User: The target is the hemerythrin HHE cation binding domain-containing protein from Methylococcaceae.

Target sequence: MNQKQRHAAGSAGRGQDAIVLLTRDHERVKELFDEFEMLEAEEGGEDDKLDLVQRICMELTIHTQLEEEIFYPAAIDAIGQLDIMDEALVEHGKAKEQIDQVVSMAPEDDYFDAEVNVLRDMVEHHVQEEEGKMFPKLKKSSIDLAALGEELNLRKQELQMDMGMVEASMRKPQAGRKPMPPQGPMP

Starting minibinder: MVTLKEQVRKEKLFRRVLRAIRRRIERTGRPVLFLIALRRHFPDDPAFYERVRAKLAEEAAAR

Predicted complex (target, then binder):
Amino acid sequence: MNQKQRHAAGSAGRGQDAIVLLTRDHERVKELFDEFEMLEAEEGGEDDKLDLVQRICMELTIHTQLEEEIFYPAAIDAIGQLDIMDEALVEHGKAKEQIDQVVSMAPEDDYFDAEVNVLRDMVEHHVQEEEGKMFPKLKKSSIDLAALGEELNLRKQELQMDMGMVEASMRKPQAGRKPMPPQGPMP
Amino acid sequence: MVTLKEQVRKEKLFRRVLRAIRRRIERTGRPVLFLIALRRHFPDDPAFYERVRAKLAEEAAAR
């Protein structure tokens, strides 16, 4: 009896297809932009705004990496390099420039909210074009969306893990620090 | 006013963070994801952020 059999159980319900996965990313980013919009109406919310913008930019950076590295090449193979794919790549370049701009700013800057809203407008337009034009064409093609979705998901997890490992390196060692207050045992 | 002990600790941190990012750039191709994480973790230390960013940019240009 093959030992691999004991680990294969329960693979049902794994992975969404590529279009479902990317649409969920789009919805997640939209939710974060909606939260930012609510904070624009508030005074003294700069720390919360900064946290949201950093999350938005991280999500967008991962998302655009997945599309450029995996999704767009597969789409081009399946339906050809159409004008909409060229436009999507130009839009990615502009969004990356806007992300770099926003990440370099302080939330107290006079133009911070405006620069974030420019990014929002770019993303919303890009999403409408992808979901309204590119995705329907791919659904009619022979592309294996399920296999592509599994590849995208694994790569996404790898990028998130790499970020987590870098974040872990930012934590200082316990040795040589001022004494911490006594901490109870971990629950 | 930065003590000598604090300077040594900051140099160790800088080298550790830079090493961690370097190991992972080859798989991602762009450092921006890690730069965002860096800014998020050190929001009150823009000099440290800029020091790491500048070093990574210098290394990218030398390639």
């Amino acid at each position: 009896m093959n030992q691999k059999q004991r680990h294969a159980a329960g693979s049902a319900g794994r992975g969404q297809d590529a279009i479902v996965l990317l649409t969920r990313d789009h919805e997640r980013v939209k939710e974060l932009f909606d939260e930012f919009e609510m904070l624009e109406a508030e005074e003294g919310g700069e720390d919360d705004k900064l946290d949201l913008v950093q999350r938005i930019c991280m999500e967008l950076t991962i998302h655009t990496q997945l599309e450029e590295e995996i999704f767009y090449p597969a789409a081009i193979d399946a339906i050809g390099q159409l004008d909409i794919m060229d436009e999507a790549l130009v839009e990615h370049g502009k969004a990356k420039e806007q992300i770099d701009q926003v990440v370099s700013m302080a939330p107290e800057d006079d133009y911070f909210d405006a620069e974030v809203n420019v990014l929002r407008d770019m993303v919303e337009h890009h999403v409408q074009e992808e979901e309204g034009k590119m995705f329907p064409k791919l659904k009619k093609s022979s592309i294996d969306l399920a296999a592509l979705g599994e590849e995208l998901n694994l790569r996404k997890q790898e990028l998130q893990m790499d970020m987590g490992m870098v974040e872990a390196s930012m934590r200082k060692p316990q040795a040589g620090r001022k004494p911490m207050p006594p901490q109870g045992p971990m629950p | 006013m930065v003590t000598l002990k604090e300077q040594v600790r900051k140099e160790k941190l800088f080298r550790r963070v830079l090493r961690a990012i370097r190991r992972r750039i080859e798989r991602t191709g762009r450092p921006v994801l890690f730069l965002i994480a860096l800014r998020r973790h050190f929001p009150d230390d823009p000099a440290f952020y800029e020091r790491v960013r500048a070093k990574l940019a210098e290394e990218a240009a030398a390639r």

Reply: However plausible they seem, all the structures and binding effects here are computed, not measured.

User: The first trial is V32L/H41Q/L56I. On binder helix 2, Val32 touches target Thr61 and His41 touches target Met170, while Leu56 on helix 3 has no steady contact. What happens?

Reply: Predicted binding is much weaker, so the starting design remains the reference. No reliable pose emerges, leaving no contacts to explain the loss.

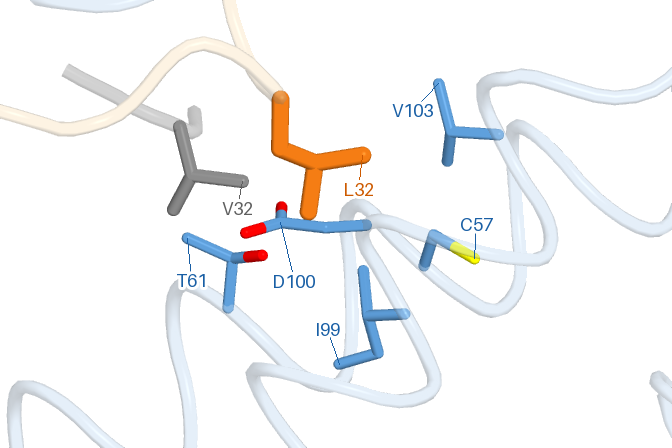
V32L is shown with the old side chain gray, the new one orange, and target residues including Thr61 and Ile99 blue. The close-ups each come from a single predicted structure, whose polar contacts are dashed; the description keeps to bonds found in a majority of the models.

User: What about V32L/P46L/E50Q? Val32 touches target Thr61, while Pro46 and Glu50 on binder helix 3 have no steady partners.

Reply: Predicted binding is stronger, and this becomes the reference. Leu32 reaches target Lys96 and Ile99 as well as Thr61, and Leu46 and Gln50 graze target Ser104. The longer side chain at 32 may fill space better, or removing proline may steady helix 3, but the effects cannot be separated.

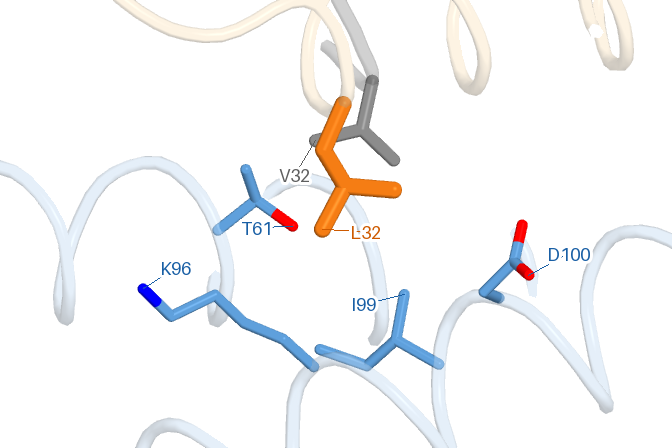
V32L is shown beside target Thr61, Lys96, Ile99 and Asp100.

User: And I36A/Q50A? Ile36 on helix 2 rests against target Cys57, Met58, Thr61 and Val103, and Gln50 brushes target Ser104.

Reply: The pair gives much weaker predicted binding, with no dependable pose. Alanine probably leaves a largely hydrophobic patch unfilled, though Q50A may contribute.

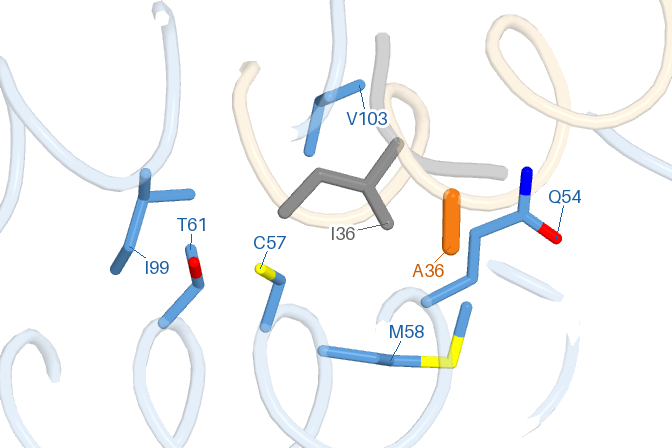
I36A appears among target Cys57, Met58, Thr61 and Val103.

User: Next is L13I/R39L/H41V. Leu13 on helix 1 skims target Ser169 and Met170, Arg39 on helix 2 hydrogen-bonds to the target backbone at Val103 and Met105, and His41 touches target Met170.

Reply: Binding is predicted to be far weaker, and the binder's placement is uncertain. Leucine cannot make arginine's side-chain hydrogen bonds, which is one plausible cause among the three substitutions.

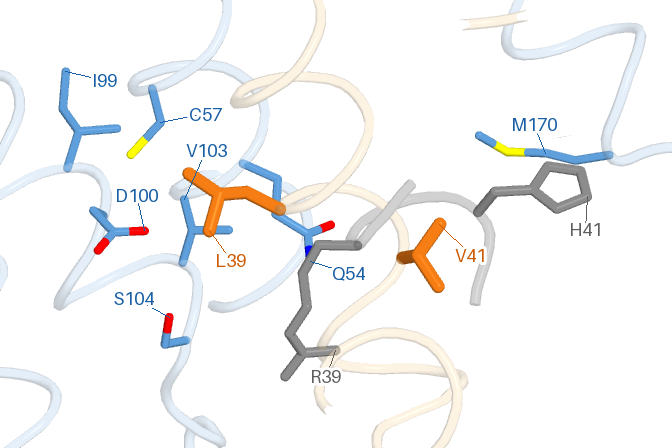
R39L/H41V is shown with target residues including Val103, Ser104 and Met170.

User: How does R27M/I36Q fare? Arg27 on helix 1 forms a salt bridge with target Asp162 and a backbone hydrogen bond with the like-charged target Arg155. Ile36 covers the patch around target Met58.

Reply: Predicted binding is much weaker, without a trustworthy pose. Burying a polar amide in that patch could be costly, as could losing the salt bridge.

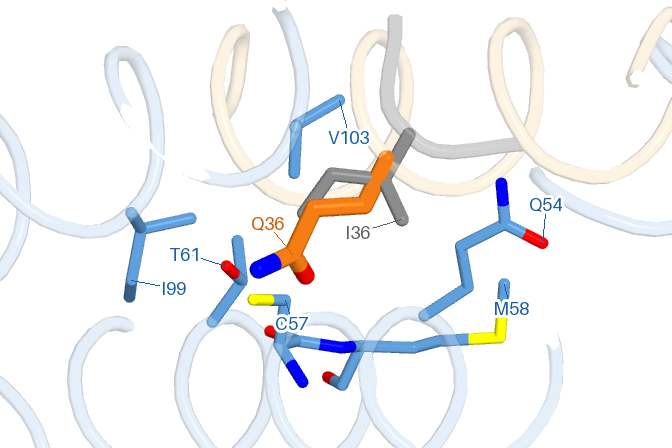
I36Q appears with target Cys57, Met58, Thr61 and Val103.

User: What does A20L/F42R do? Ala20 on helix 1 lies against target Val166, and the binder's loop residue Phe42 against target Met170.

Reply: It makes predicted binding far weaker, and no clear pose results. Leucine may crowd Val166, or charged arginine may be a poor replacement for an aromatic ring beside methionine.

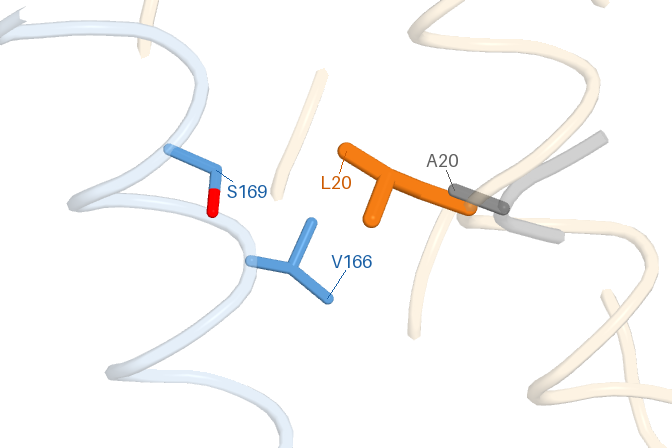
A20L is shown near target Val166 and Ser169.

User: And R23W/L33Y/L38S? Arg23 on helix 1 has no steady contact. On helix 2, Leu33 nestles among target Thr61, Ile62, Leu159 and Met163, and Leu38 meets target Met170.

Reply: The prediction is much weaker binding, with the pose unresolved. Tyrosine may be too bulky for that recess, and serine gives up hydrophobic surface, but neither is tested alone.

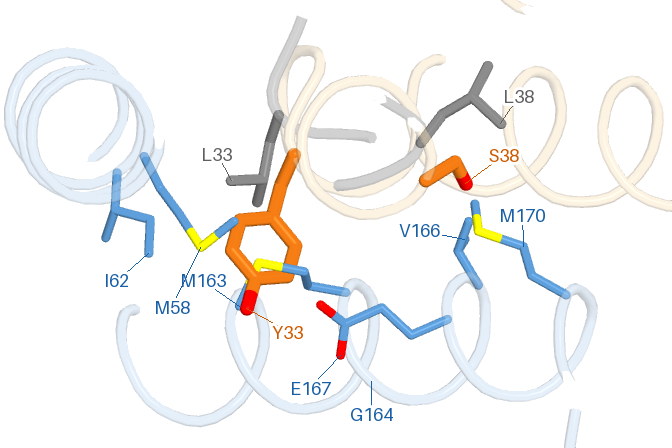
L33Y/L38S appears with target Met58, Ile62, Met163 and Met170.

User: What about L13M/L46T? Leu13 lightly touches target Ser169 and Met170, as Leu46 does target Ser104.

Reply: Predicted binding is weaker. Met13 grazes only Met170 and Thr46 has no steady contact, although binder Arg40 gains target Met58. These small shifts do not clearly explain the decline.

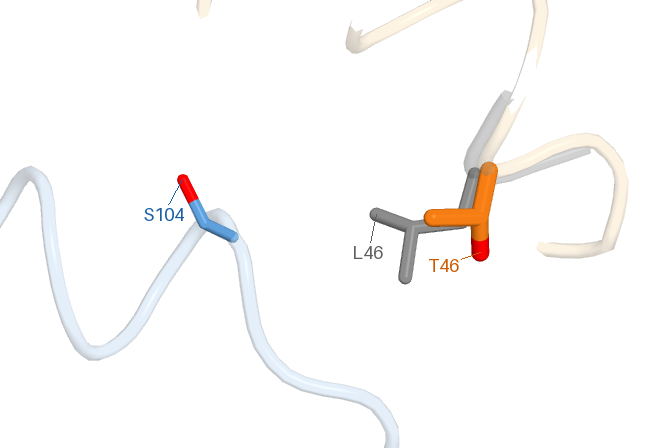
L46T is shown beside target Ser104.

User: Next is I36M/Q50H. Ile36 sits on target Cys57, Met58, Thr61 and Val103, while Gln50 just reaches target Ser104.

Reply: Modelled binding is far weaker, with no reliable pose. Methionine is hydrophobic too, so the patch may need isoleucine's branched shape, although every substitution at 36 comes with another change.

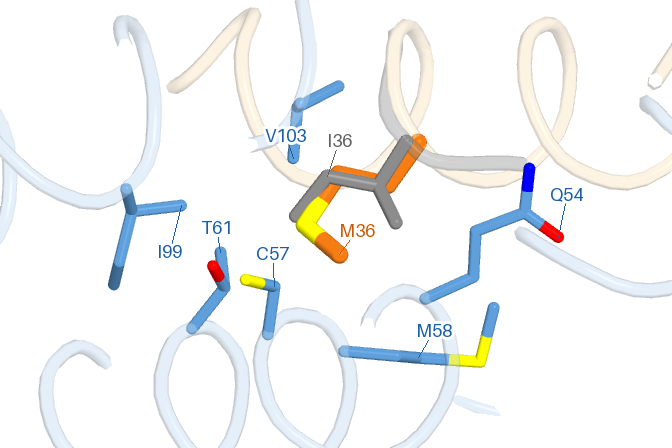
I36M appears among target Cys57, Met58, Thr61 and Val103.

User: How about R24V/R53N? Arg24 on helix 1 lies along target Met165 and Val166 and forms a salt bridge with target Asp162. Arg53 on helix 3 pairs with target Asp100.

Reply: Predicted binding becomes much weaker, and the binder cannot be placed with confidence. Neither replacement is charged, so losing one or both salt bridges is a likely reason.

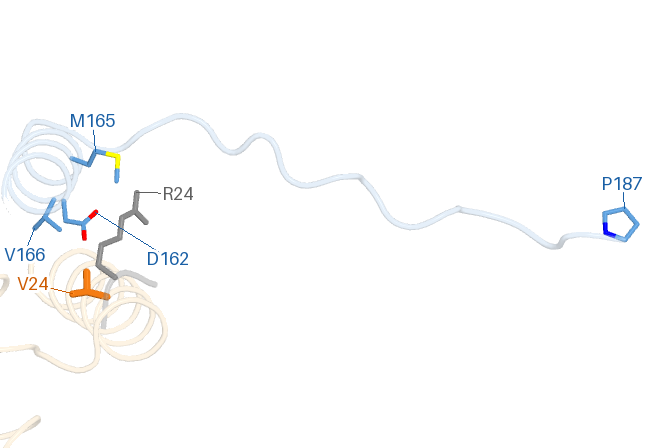
R24V is shown with target Asp162, Met165 and Val166.

User: And F34Y/H41R? Phe34 on helix 2 contacts target Asp162, Met163 and Val166, and His41 contacts target Met170.

Reply: Predicted binding is about the same, so the reference stays. Tyr34 hydrogen-bonds to Asp162 and keeps the other two contacts. Arg41 touches target Glu167, Met170 and Arg171, and repulsion from Arg171 may offset the new bond.

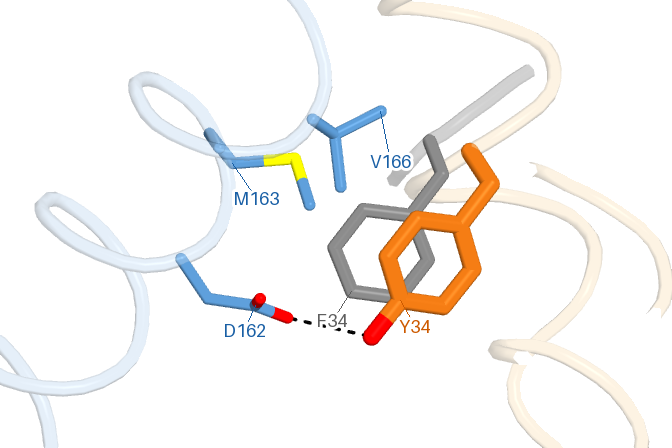
F34Y appears beside target Asp162, Met163 and Val166.

User: What happens with R23T/L33F/L38Y? Arg23 has no steady partner, Leu33 occupies the recess by target Ile62 and Met163, and Leu38 touches target Met170.

Reply: Far weaker binding is predicted, with no settled pose. Both aromatic replacements at 33 accompany large losses, suggesting limited room, but positions 23 and 38 also change each time.

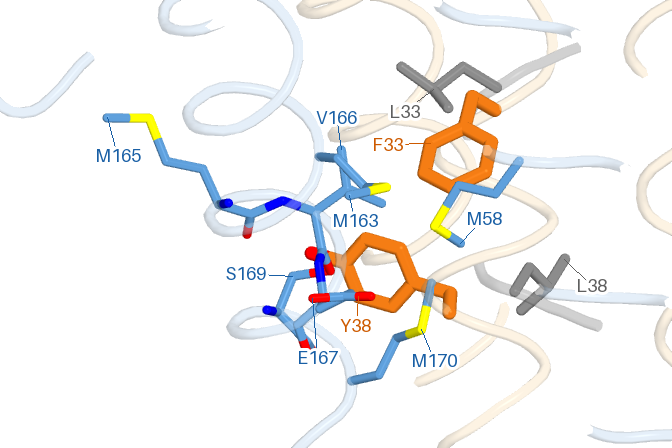
L33F/L38Y is shown with target Met58, Met163, Val166 and Met170.

User: What about F34Y alone, where Phe34 touches target Asp162, Met163 and Val166?

Reply: Predicted binding is stronger, making this the reference. Tyr34 hydrogen-bonds to Asp162 and rests on Met163, while binder Ile36 gains target Ile99 and binder Leu38 loses target Met170. The hydroxyl probably helps by pairing with the carboxylate while the ring stays packed. The comparison also suggests that H41R cancels this benefit.

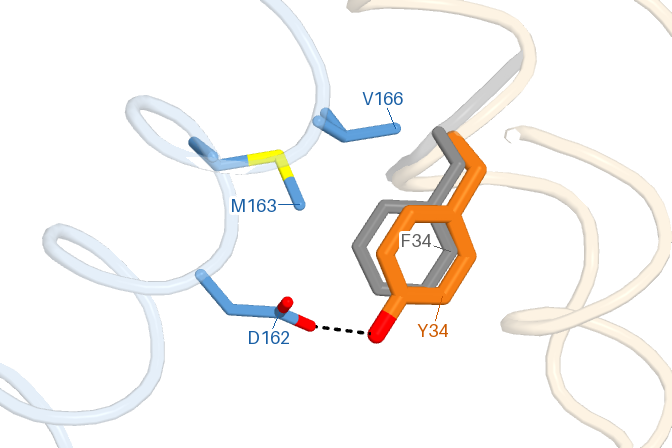
F34Y is shown with target Asp162, Met163 and Val166.

User: Next is H41Q/L56I. His41 now touches target Glu167, Met170 and Arg171, and Leu56 still has no steady contact.

Reply: The pair gives stronger predicted binding and joins the reference. Gln41 keeps Glu167 and Met170, and Ile56 makes no steady contact. Binder Leu38 regains Met170, and binder Arg40 forms a salt bridge with Glu167. Neutral glutamine may suit this charged neighborhood, or Ile56 may adjust the binder's own packing.

Both substitutions also appear in the first trial, which lacks P46L, E50Q and F34Y, so their effect seems to depend on the surrounding sequence.

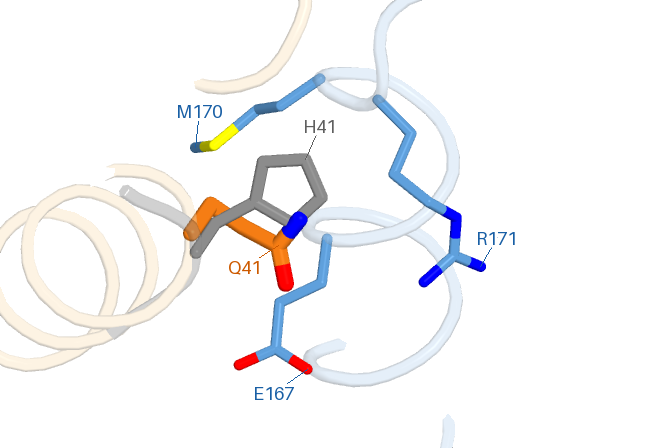
H41Q appears near target Glu167, Met170 and Arg171.

User: And R30E/L46K/R53K? The binder's loop residue Arg30 forms salt bridges with target Glu68 and Glu69 but lies near target Lys96. Leu46 rests on target Ser104, and Arg53 pairs with target Asp100.

Reply: Predicted binding is weaker, so the reference is unchanged. Glu30 pairs with Lys96, Lys46 pairs with target Asp109, and Lys53 keeps Asp100 while hydrogen-bonding to Ser104. These gains may not repay the loss of Arg30's salt bridges and of some packing, including binder Ile36 on target Ile99.

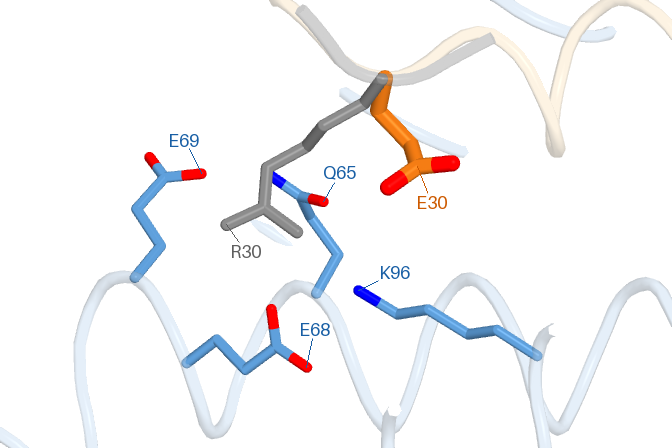
R30E is shown with target Gln65, Glu68, Glu69 and Lys96.

User: Which design is best overall?

Reply: It carries V32L/F34Y/H41Q/P46L/E50Q/L56I. Its predicted binding is far stronger than the starting design's, and its interface is modelled with confidence.

Final sequence: MVTLKEQVRKEKLFRRVLRAIRRRIERTGRPLLYLIALRRQFPDDLAFYQRVRAKIAEEAAAR

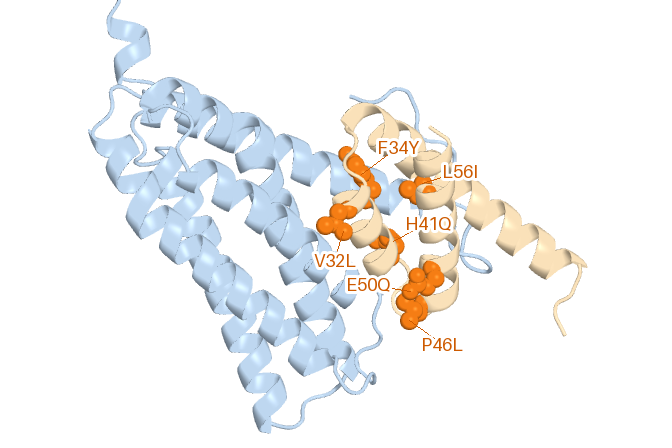
The whole complex shows the target in pale blue and the binder in pale orange, with side chains that differ from the start as orange spheres.

User: What does this target want from a binder?

Reply: The predictions favor an aliphatic center on binder helix 2: Leu32 against target Thr61 and Ile99, Leu33 against target Ile62 and Met163, and Ile36 against target Cys57 and Met58. Tyrosine at 34, hydrogen-bonded to target Asp162, is the only gain isolated by a single substitution. Target Met170 is covered by the binder's hydrophobic Val17, Leu38 and Phe42, along with neutral Gln41.

Around this center, the predictions favor binder arginines: Arg24 for target Asp162, Arg30 for Glu68 and Glu69, Arg40 for Glu167, Arg53 for Asp100, and Arg39 for the backbone of Val103 and Met105.

They disfavor aromatic rings at 33, replacing Ile36, bulk at 20, arginine at 41 or 42, and removing the arginines at 24, 30 or 39. Most of these cautions rest on combined substitutions, so the blame on any one position is tentative.